# Reading a nanobody interface, one mutant at a time

The target here is a GNAT family N-acetyltransferase from Alphaproteobacteria, possibly a single domain of the full protein. Enzymes of this family transfer an acetyl group from acetyl-CoA to an amine. The binder is a nanobody, and both chains are numbered sequentially as shown.

Target sequence: MEETLKTERLVLRQPVITDAARMSQLLTDMDIVRMTCTIPYPYVPLAAEFWIMQHAACRRLGTSYGYAITKDGGEIMGVMDLFTNADGDREVGYWLGRPYWGNGYITEAAQAVIEEGFRTFDIDYIDAGYFYDNPASGRVLEKLGFERKDMGSNLYSVARGERAAGIELRLPRPATIKPIITEGQDARQAASTA

Starting binder sequence: EVQLVESGGGLVQPGGSLRLSCAASDYSLSTYGLGWYRQAPGKGREFVAAITIDGRTLYADSVKGRFTISRDNSKNTVYLQMNSLRAEDTAVYYCAAVSSRSLYFDYWGQGTQVTVSS

Predicted complex (target, then binder):
């Protein structure tokens, strides 16, 4: 995965420690954190700082490839992450700060990360999920061509302190995107640790 | 699902020491970031300390120099050594784990009580 991805309007860069304060500010919004499985409320700057440190280690290990969503490489607006899920498959996860909603930024960022993911890895699909009561995320994933794997699942949300109905989806590799790995072997042995 | 179990809590006098342990059964913690949070009555959960999968540590200012987080992957365990304990350290202590995919901790233990009282 490239360290920086550029789109029409966005620069997707690596998260840095100085992002922690802004991430914490944006993640005071319960309408964001309740729509994730793993972000607690309240989300303090030290938690963001730890995530940035942990993610840097995970990127070196090849298990997670997160990007800070920015307009110009500056102030962080949100996160787009391509990570390895519990089944050993690649999955996208994301959030966007409320000031930036309604501009199509998540769809634009996700398209770039998904394309880079298929270009980098010899994988047949990428997974995603959202909570049933978050139809905006559902619309983003449908625009990107994700297809429902199942009518529902029961996903835990740390911020809610309970399980809630979720929808799991899968995006097949587009026929037009081939991996850059040239040695004739799949990169599908991405780290699995369960 | 990952189940985390804390131990080592108890009653201790000010200035005393305790060592908390947190272990998982049936799952390897070696690919997880690990951390400790605490919650005093009537307060929210407070970050205490964390250790990355590659051993880098982060501490809250209130505990720096007194608490040490460590991990022993061979025992599938994270530790919190608490020295020079004060009354304000009285809380339920929770261990937590974060996978490579998470923006924050995925899994939490049920907690162990630490009480610092003369």
């Amino acid at each position: 995965m490239e360290e920086t991805l550029k789109t029409e309007r966005l620069v997707l860069r690596q998260p840095v420690i100085t992002d922690a304060a802004r991430m914490s500010q944006l993640l005071t919004d319960m309408d964001i954190v309740r729509m994730t499985c793993t972000i607690p409320y309240p989300y303090v700057p030290l938690a963001a700082e730890f995530w940035i440190m942990q993610h840097a280690a995970c990127r070196r290990l090849g298990t997670s490839y997160g990007y800070a969503i920015t307009k110009d490489g500056g102030e962080i607006m949100g996160v787009m992450d391509l990570f390895t899920n519990a089944d050993g498959d690649r999955e996208v996860g994301y959030w966007l700060g409320r000031p930036y909603w309604g501009n199509g930024y998540i769809t634009e960022a996700a398209q770039a990360v998904i394309e880079e993911g298929f270009r980098t890895f010899d994988i047949d699909y990428i997974d995603a999920g959202y909570f049933y009561d978050n139809p905006a995320s559902g619309r983003v994933l449908e625009k990107l061509g994700f297809e429902r794997k199942d009518m529902g699942s029961n996903l835990y949300s740390v911020a809610r302190g309970e399980r809630a109905a979720g929808i799991e989806l899968r995006l097949p590799r587009p026929a037009t995107i081939k991996p850059i790995i040239t040695e004739g072997q799949d990169a599908r042995q991405a780290a699995s640790t369960a | 699902e990952v189940q985390l179990v804390e131990s080592g809590g108890g009653l201790v006098q000010p200035g005393g020491s305790l060592r908390l342990s947190c272990a998982a059964s049936d799952y390897s913690l070696s690919t997880y970031g690990l951390g400790w949070y605490r919650q005093a009555p009537g307060k929210g959960r407070e970050f205490v300390a964390a250790i990355t999968i590659d051993g880098r540590t982060l501490y809250a200012d209130s505990v720096k120099g007194r608490f040490t987080i460590s991990r022993d992957n061979s025992k599938n365990t994270v530790y919190l050594q608490m020295n020079s304990l004060r009354a304000e350290d009285t809380a339920v202590y929770y261990c937590a784990a974060v996978s490579s995919r998470s923006l924050y901790f995925d899994y939490w233990g049920q907690g162990t009580q630490v009480t610092v009282s003369s």

Every structure and every binding effect described below is predicted by computer; nothing has been measured.

In the starting model, the nanobody sits across target helices carrying Leu46, Phe50, Gln54 and Arg60, and reaches loop residues Thr38 to Tyr43. From the binder, framework Phe47 and CDR2 residues Ala50, Thr52, Ile53, Asp54, Arg56 and Leu58 cover the helices. Ile53 also makes a backbone hydrogen bond to Gln54, and Asp54 forms a salt bridge with Arg60. CDR3 spans the rest: Val98 and Phe105 lie against Phe50, Ser100 against Cys58, Arg101 against Phe83, Ser102 against Thr38, Leu103 against Ile39 and Trp51, and Tyr104 against Pro40.

This design is the first reference. Each mutant is compared with the current reference, and replaces it only if predicted to bind better.

## 1. R101K/Y104H/D106H

Do these three CDR3 substitutions together favour or disfavour binding to the target?

Neither: predicted binding is about the same, and the reference stays. Binder Arg101 rests on target Phe83, while Lys101 moves to Thr84. Tyr104 covers Pro40; His104 turns to Thr38 and Tyr43. Asp106 only grazes Thr38, and His106 sits firmly against it. Elsewhere, Leu58 gains Met53, but Ser100 loses Cys58 and Ser102 loses Thr38. Perhaps these gains and losses offset one another.

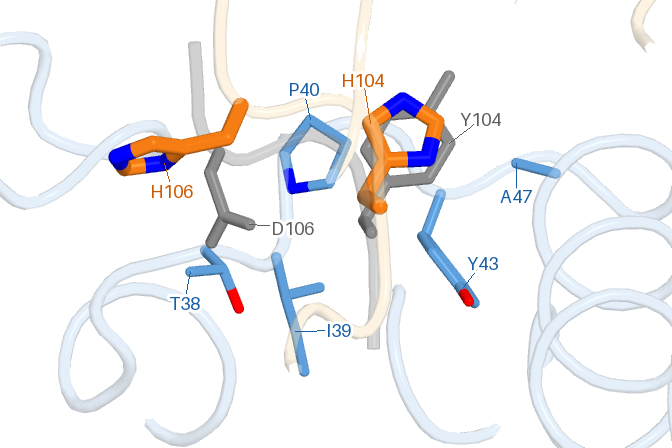
Close-up of Y104H and D106H, with the old side chains in gray, the new ones in orange, and target residues including Thr38, Pro40 and Tyr43 in blue. Here and below, any dashes link polar atoms that lie close in one sampled model; the text goes by what most predictions agree on, which may be fewer bonds.

## 2. A50V

A colleague thinks the A50V mutant, altered at the start of CDR2, binds the target more poorly than the reference. Is that so?

Yes, the prediction agrees with your colleague: binding is weaker, and the reference is kept. Ala50 lies against target Phe50, and so does Val50, so the listed contact survives and does not explain the loss. One inference is that the larger, branched valine fits less comfortably in a space that suits alanine.

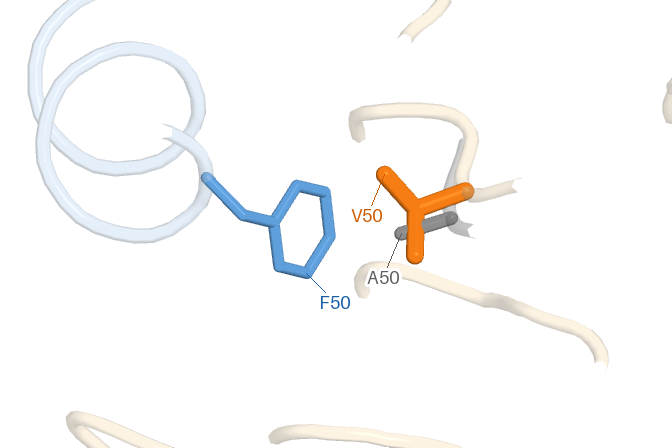
Close-up of A50V beside target Phe50.

## 3. A50L

Say we put leucine at the same CDR2 position instead. Gain, loss, or no real change in predicted binding?

Loss, and the reference is unchanged. The model cannot place this mutant reliably, so we know what is at stake, the contact between Ala50 and target Phe50, but not what Leu50 does in its place. Leucine, like valine, is oily but bulkier than alanine. Size, rather than a lack of greasy character, is therefore the likelier problem.

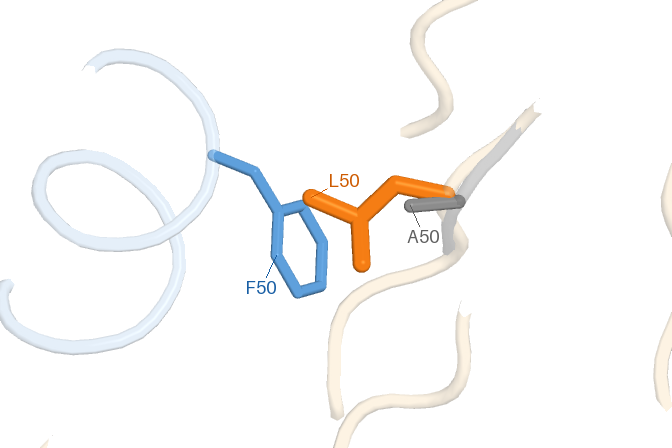
Close-up of A50L near target Phe50, with the mutant laid onto the earlier design's pose.

## 4. V98Q

True or false: the V98Q mutant, altered early in CDR3, is predicted to bind the target less tightly than the reference.

False; it is predicted to bind more tightly, and it becomes the new reference. Val98 touches target Phe50 through nonpolar contact alone. Gln98 keeps that contact, and its backbone now also forms a hydrogen bond to Gln54. Because this is a single substitution, the predicted gain belongs to it. The added hydrogen bond is a plausible reason, though it comes from the backbone and not from glutamine's polar side chain.

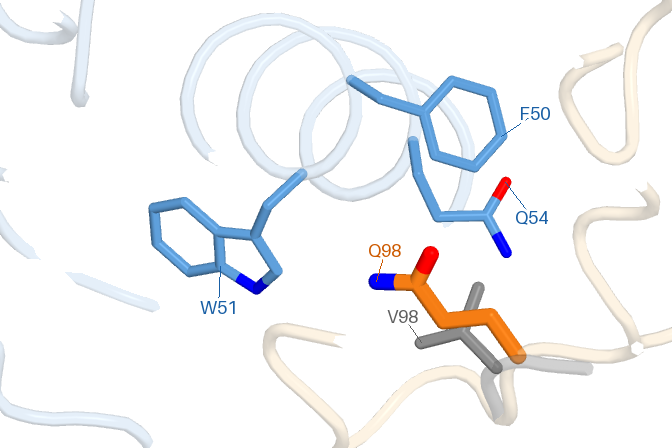
Close-up of V98Q with target residues Phe50, Trp51 and Gln54.

## 5. G33S/R56P/L58Y

Does this trio, one substitution in CDR1 and two in CDR2, favour or disfavour binding to the target?

It disfavours binding, by a large predicted margin, and the V98Q design remains the reference. Before the change, Gly33 only brushes Phe50 and Gln54, Arg56 lies along Met53, and Leu58 covers Leu46, Glu49, Phe50 and Met53. Afterwards the model offers no reliable placement, so the new contacts are unknown. Proline may disturb the shape of the CDR2 loop, but the three substitutions arrive together and the blame cannot be divided.

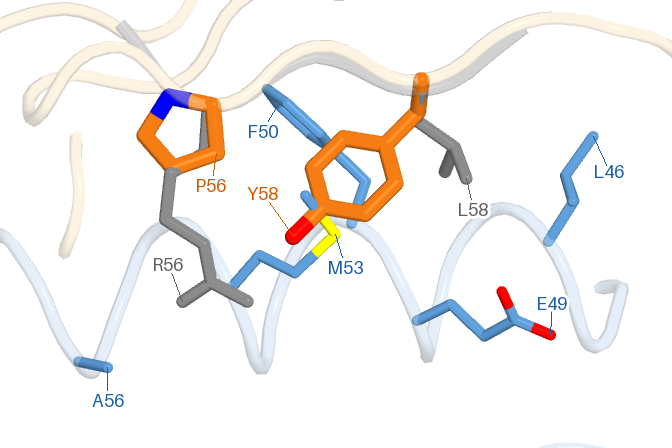
Close-up of L58Y and R56P near target residues Leu46, Glu49, Phe50 and Met53, with the mutant laid onto the earlier design's pose.

## 6. G33L

Your colleague now suspects that G33L, a lone CDR1 substitution, binds more poorly than the reference. Is the colleague right?

Yes, and the predicted loss is large; the reference stands. Gly33 has no side chain and makes only glancing contact with target Phe50 and Gln54. It might look like an empty spot waiting to be filled, yet with Leu33 the model loses its grip on how the two proteins meet. The likely reason is size: there may be no spare room here for a bulky side chain.

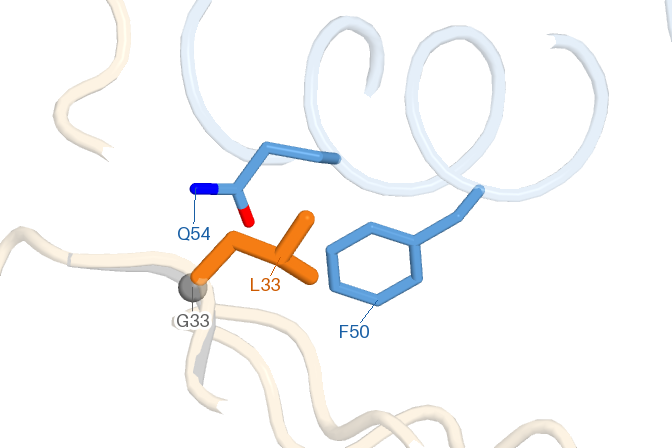
Close-up of G33L near target residues Phe50 and Gln54, with the mutant laid onto the earlier design's pose.

## 7. T52S/S100T/D106Y

Say we engineer T52S in CDR2 together with S100T and D106Y in CDR3. Gain, loss, or no real change?

Loss, and a large one by prediction, so the reference is retained. Thr52 sits snugly on Phe50, Met53 and Gln54; the smaller Ser52 merely grazes them. Thr100 keeps Cys58 and adds Thr63, Tyr106 settles on Thr38, and Arg101 gains Asn85. Against that, Gln98 loses its backbone hydrogen bond to Gln54, and Leu103 loses Tyr43. The weakened contacts around Phe50 and Gln54 may matter most, but no single substitution can be blamed.

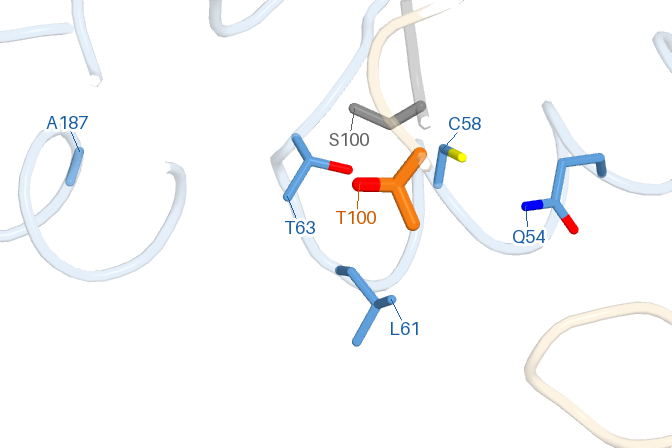
Close-up of S100T with target residues including Gln54, Cys58, Leu61 and Thr63.

## 8. S100Y/S102L/Y104R

True or false: this CDR3 triple mutant is predicted to bind less tightly than the reference.

True; it is predicted to bind less tightly, and the reference does not change. Tyr100 keeps the contact of Ser100 with Cys58 and adds Ser64. Leu102, however, only skims Cys37 and Thr38, where Ser102 sits well on Thr38. Tyr104 covers Pro40, Tyr43 and Ala47, while Arg104 finds no lasting partner. The whole pose shifts, and Leu103 loses its backbone hydrogen bond to Tyr43. Swapping an aromatic ring for a charged chain at 104 may contribute, though the trio cannot be separated.

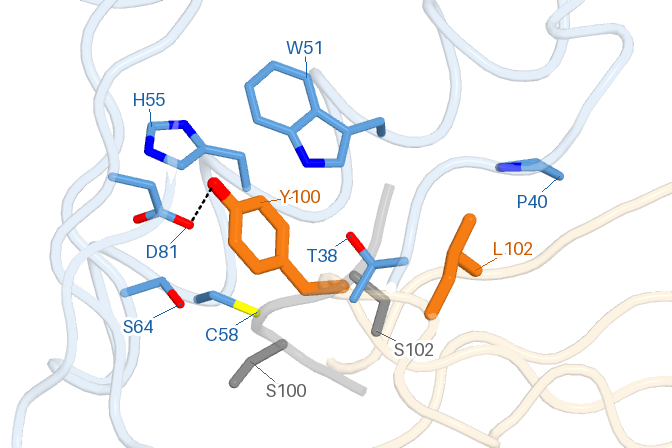
Close-up of S100Y and S102L with target residues including Thr38, Cys58 and Ser64.

## 9. Q98R/R101S/L103Y

Do these three CDR3 substitutions favour or disfavour binding to the target?

They favour it, according to the prediction, and this mutant becomes the new reference. Arg98 still lies on Phe50 but gives up the backbone hydrogen bond to Gln54. Ser101 keeps the contact with Phe83. Leu103 touches Ile39, Tyr43 and Trp51, with a backbone hydrogen bond to Tyr43. Tyr103 holds all three residues, adds Thr38, moves the backbone bond to Thr38, and makes a hydrogen bond to Trp95. Tyr104 loses Ala47. A tyrosine can offer both an aromatic ring and a polar hydroxyl, which may suit this pocket, but the trio alone does not prove it.

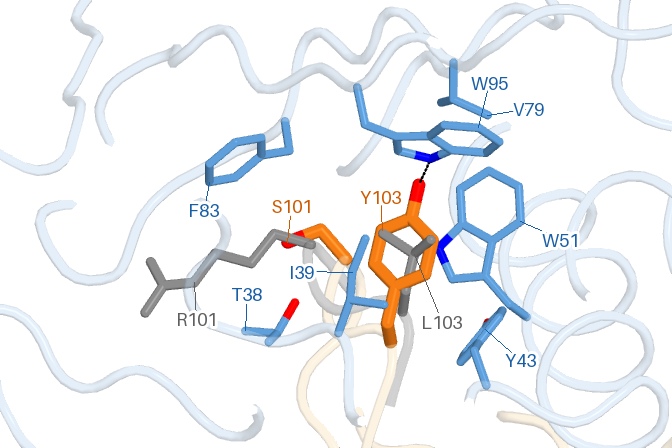
Close-up of L103Y and R101S with target residues including Thr38, Tyr43, Trp51, Phe83 and Trp95.

## 10. Y103L

This CDR3 substitution restores the original leucine while keeping Arg98 and Ser101. A colleague thinks it binds more poorly than the reference. Agreed?

Agreed: the predicted loss is large, and Tyr103 stays in the reference. Leu103 touches Trp51, Val79 and Trp95, but both hydrogen bonds made by Tyr103, to Thr38 and Trp95, are gone, as are its contacts with Thr38, Ile39 and Tyr43. Neighbouring Tyr104 picks up those three residues, while Ser102 lets go of Thr38. Leucine is oily enough for the aromatic surroundings but has no polar group, which probably explains part of the cost. In this background, the value of Tyr103 is now isolated.

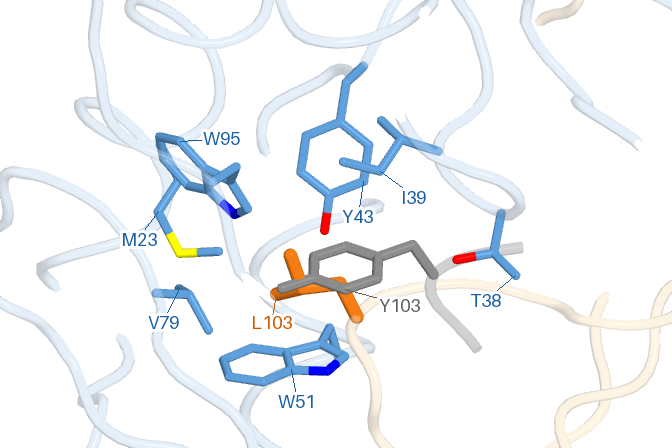
Close-up of Y103L with target residues including Thr38, Ile39, Tyr43, Trp51 and Trp95.

## 11. G33S

Say we engineer only G33S, in CDR1, into the reference. Gain, loss, or no real change?

Loss, again predicted to be large, and glycine is kept. Gly33 merely brushes Phe50 and Gln54, whereas Ser33 sits directly against Phe50. On paper that is an extra contact, so the contacts do not explain the result. Since even this small side chain is costly, as is leucine, tight space remains the simplest inference.

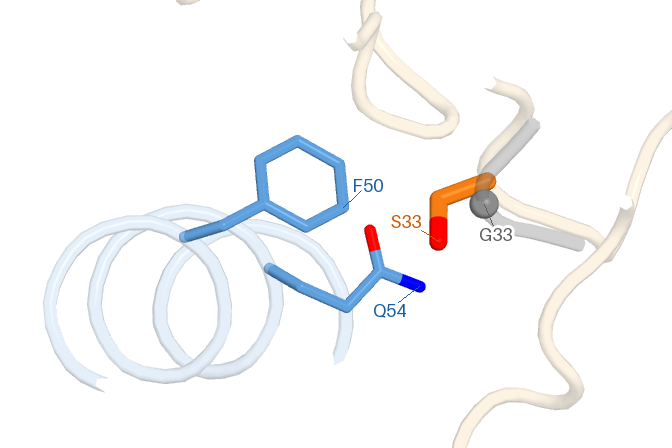
Close-up of G33S with target residues Phe50 and Gln54.

## 12. S101P

True or false: the S101P mutant, altered in the middle of CDR3, is predicted to bind less tightly than the reference.

False; predicted binding is roughly equal, and the reference carries on with serine. Ser101 and Pro101 both rest against target Phe83, and no other contact changes. The position appears tolerant, perhaps because either small residue can keep that one contact.

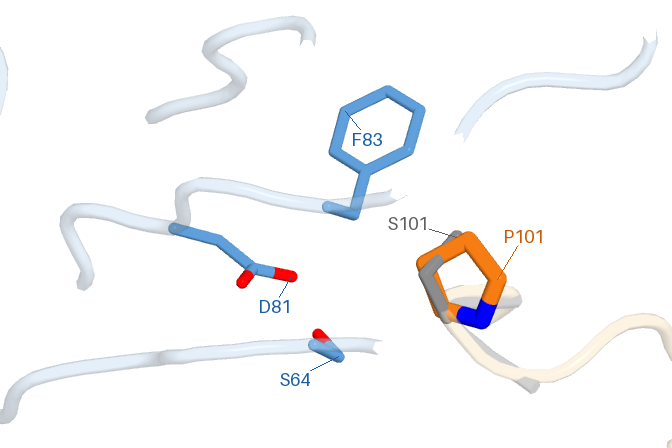
Close-up of S101P with target residues Ser64, Asp81 and Phe83.

## 13. S99N/S100F/S102D

Does replacing these three CDR3 serines favour or disfavour binding to the target?

It disfavours binding, with a large predicted loss, and the reference is unchanged. Ser99 just grazes Gln54, and Asn99 has no stable partner. Phe100 keeps Cys58 and adds Gln54 and Thr63. Asp102 only skims Thr38, Phe83, Thr84 and Ala86, where Ser102 sits well on Thr38. The pose shifts, and Tyr103 gains Phe83 but loses Ile39, Tyr43 and its hydrogen bond to Trp95. The bulk of Phe100 may help to push the loop away, though the three substitutions are not tested apart.

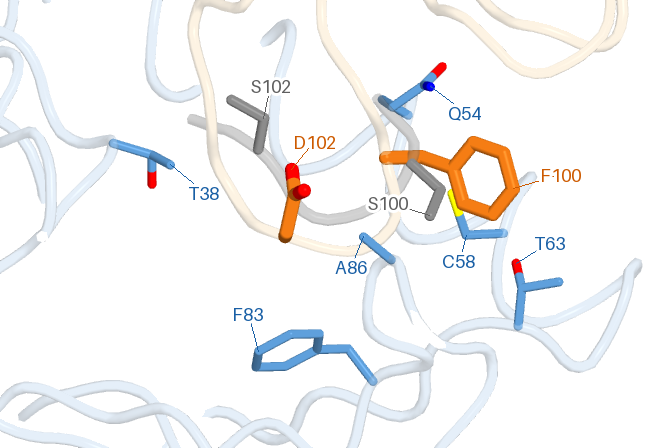
Close-up of S100F and S102D with target residues including Thr38, Gln54, Cys58 and Phe83.

## 14. L34M/I51K/R98W

Your colleague expects this mutant, with one substitution each in CDR1, CDR2 and CDR3, to bind more poorly than the reference. A fair call?

Yes, the prediction is for weaker binding, so the reference holds. Trp98 stays on Phe50 and regains the backbone hydrogen bond to Gln54. Met34 loses a glancing touch on Phe50, and Lys51 grazes that residue just as Ile51 does. Tyr103 gains Trp95 but loses its packing against Thr38; Tyr104 gains a backbone hydrogen bond with Thr38 and a contact with Val158. The contacts do not account for the loss. Placing a charged lysine near greasy Phe50 is one possible cause.

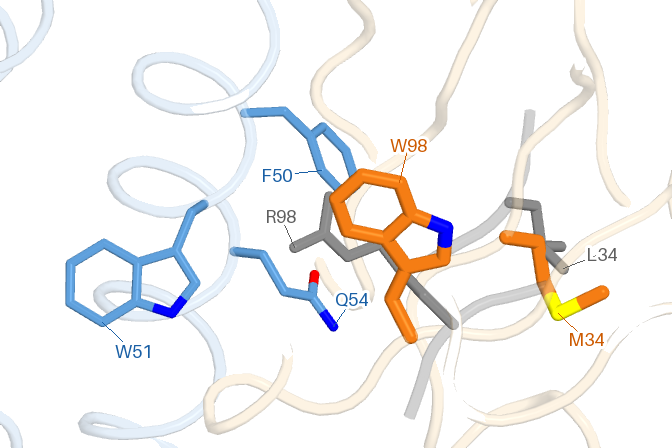
Close-up of R98W and L34M with target residues Phe50, Trp51 and Gln54.

## 15. I53P/L58V/Y104W

Say we combine I53P and L58V in CDR2 with Y104W in CDR3. Gain, loss, or no real change?

Loss, and the model expects it to be large; the reference is kept. Ile53 is well embedded, touching Gln54, Ala57, Cys58 and Leu61 and making a backbone hydrogen bond to Gln54. Leu58 covers Leu46, Glu49 and Phe50, and Tyr104 covers Pro40. The model cannot place the mutant reliably, so its new contacts are unknown. Proline has no backbone N–H and could disturb the loop at 53, but the joint result does not single it out.

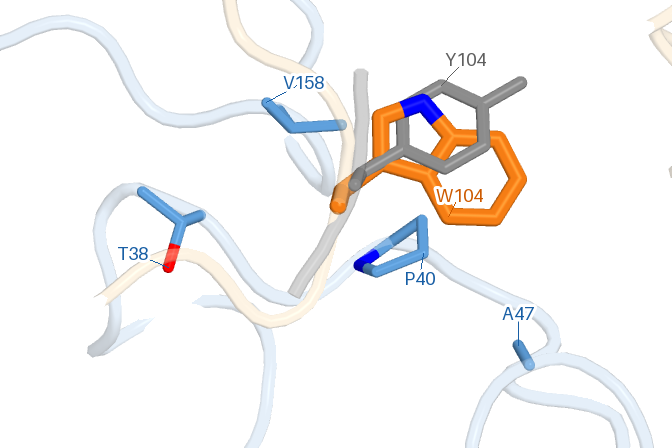
Close-up of Y104W with target residues Thr38, Pro40, Ala47 and Val158.

## The design that remains

The best design is the reference set by Q98R/R101S/L103Y. Relative to the start it carries V98R, R101S and L103Y, and it is predicted to bind far better, with moderate confidence in the modelled interface.

Final binder sequence: EVQLVESGGGLVQPGGSLRLSCAASDYSLSTYGLGWYRQAPGKGREFVAAITIDGRTLYADSVKGRFTISRDNSKNTVYLQMNSLRAEDTAVYYCAARSSSSYYFDYWGQGTQVTVSS

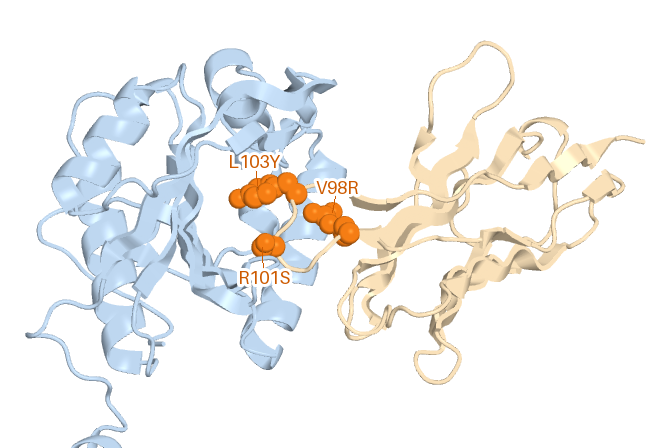
The whole final complex, with the target in pale blue, the binder in pale orange, and the side chains that differ from the start as orange spheres.

## What this target wants from a binder

The predictions favour a compact CDR2 over the target's helices and a CDR3 that brings an aromatic, hydrogen-bonding side chain to the loop side.

The clearest lesson is at 103. Tyrosine suits the surroundings of Thr38, Ile39, Tyr43, Trp51 and Trp95, and returning to leucine costs a great deal. Next come the tight spots facing Phe50. Position 33 favours glycine, since serine and leucine each fail alone, and position 50 favours alanine over valine or leucine.

Position 98 is more flexible. Glutamine beats valine on its own, while arginine arrives in a winning group and tryptophan in a losing one. All four touch Phe50, and the best design lacks the backbone bond to Gln54, so that bond is helpful at most, not essential. Position 101 needs little: serine and proline look equivalent against Phe83.

Other advice is tentative, because the evidence comes from grouped substitutions. It seems prudent to keep Thr52, Ile53, Arg56 and Leu58 on the helices, to avoid proline at 53 and 56, and to keep serine at 100 and 102. At 104, tyrosine is a sensible default; histidine appears in a neutral group, arginine and tryptophan in losing ones. Asp54, paired with Arg60, is never varied, but its opposite charge is a good reason to leave it alone.

The broader habit to take away is to ask whether a new side chain has room and suitable partners, since an added contact does not guarantee better predicted binding.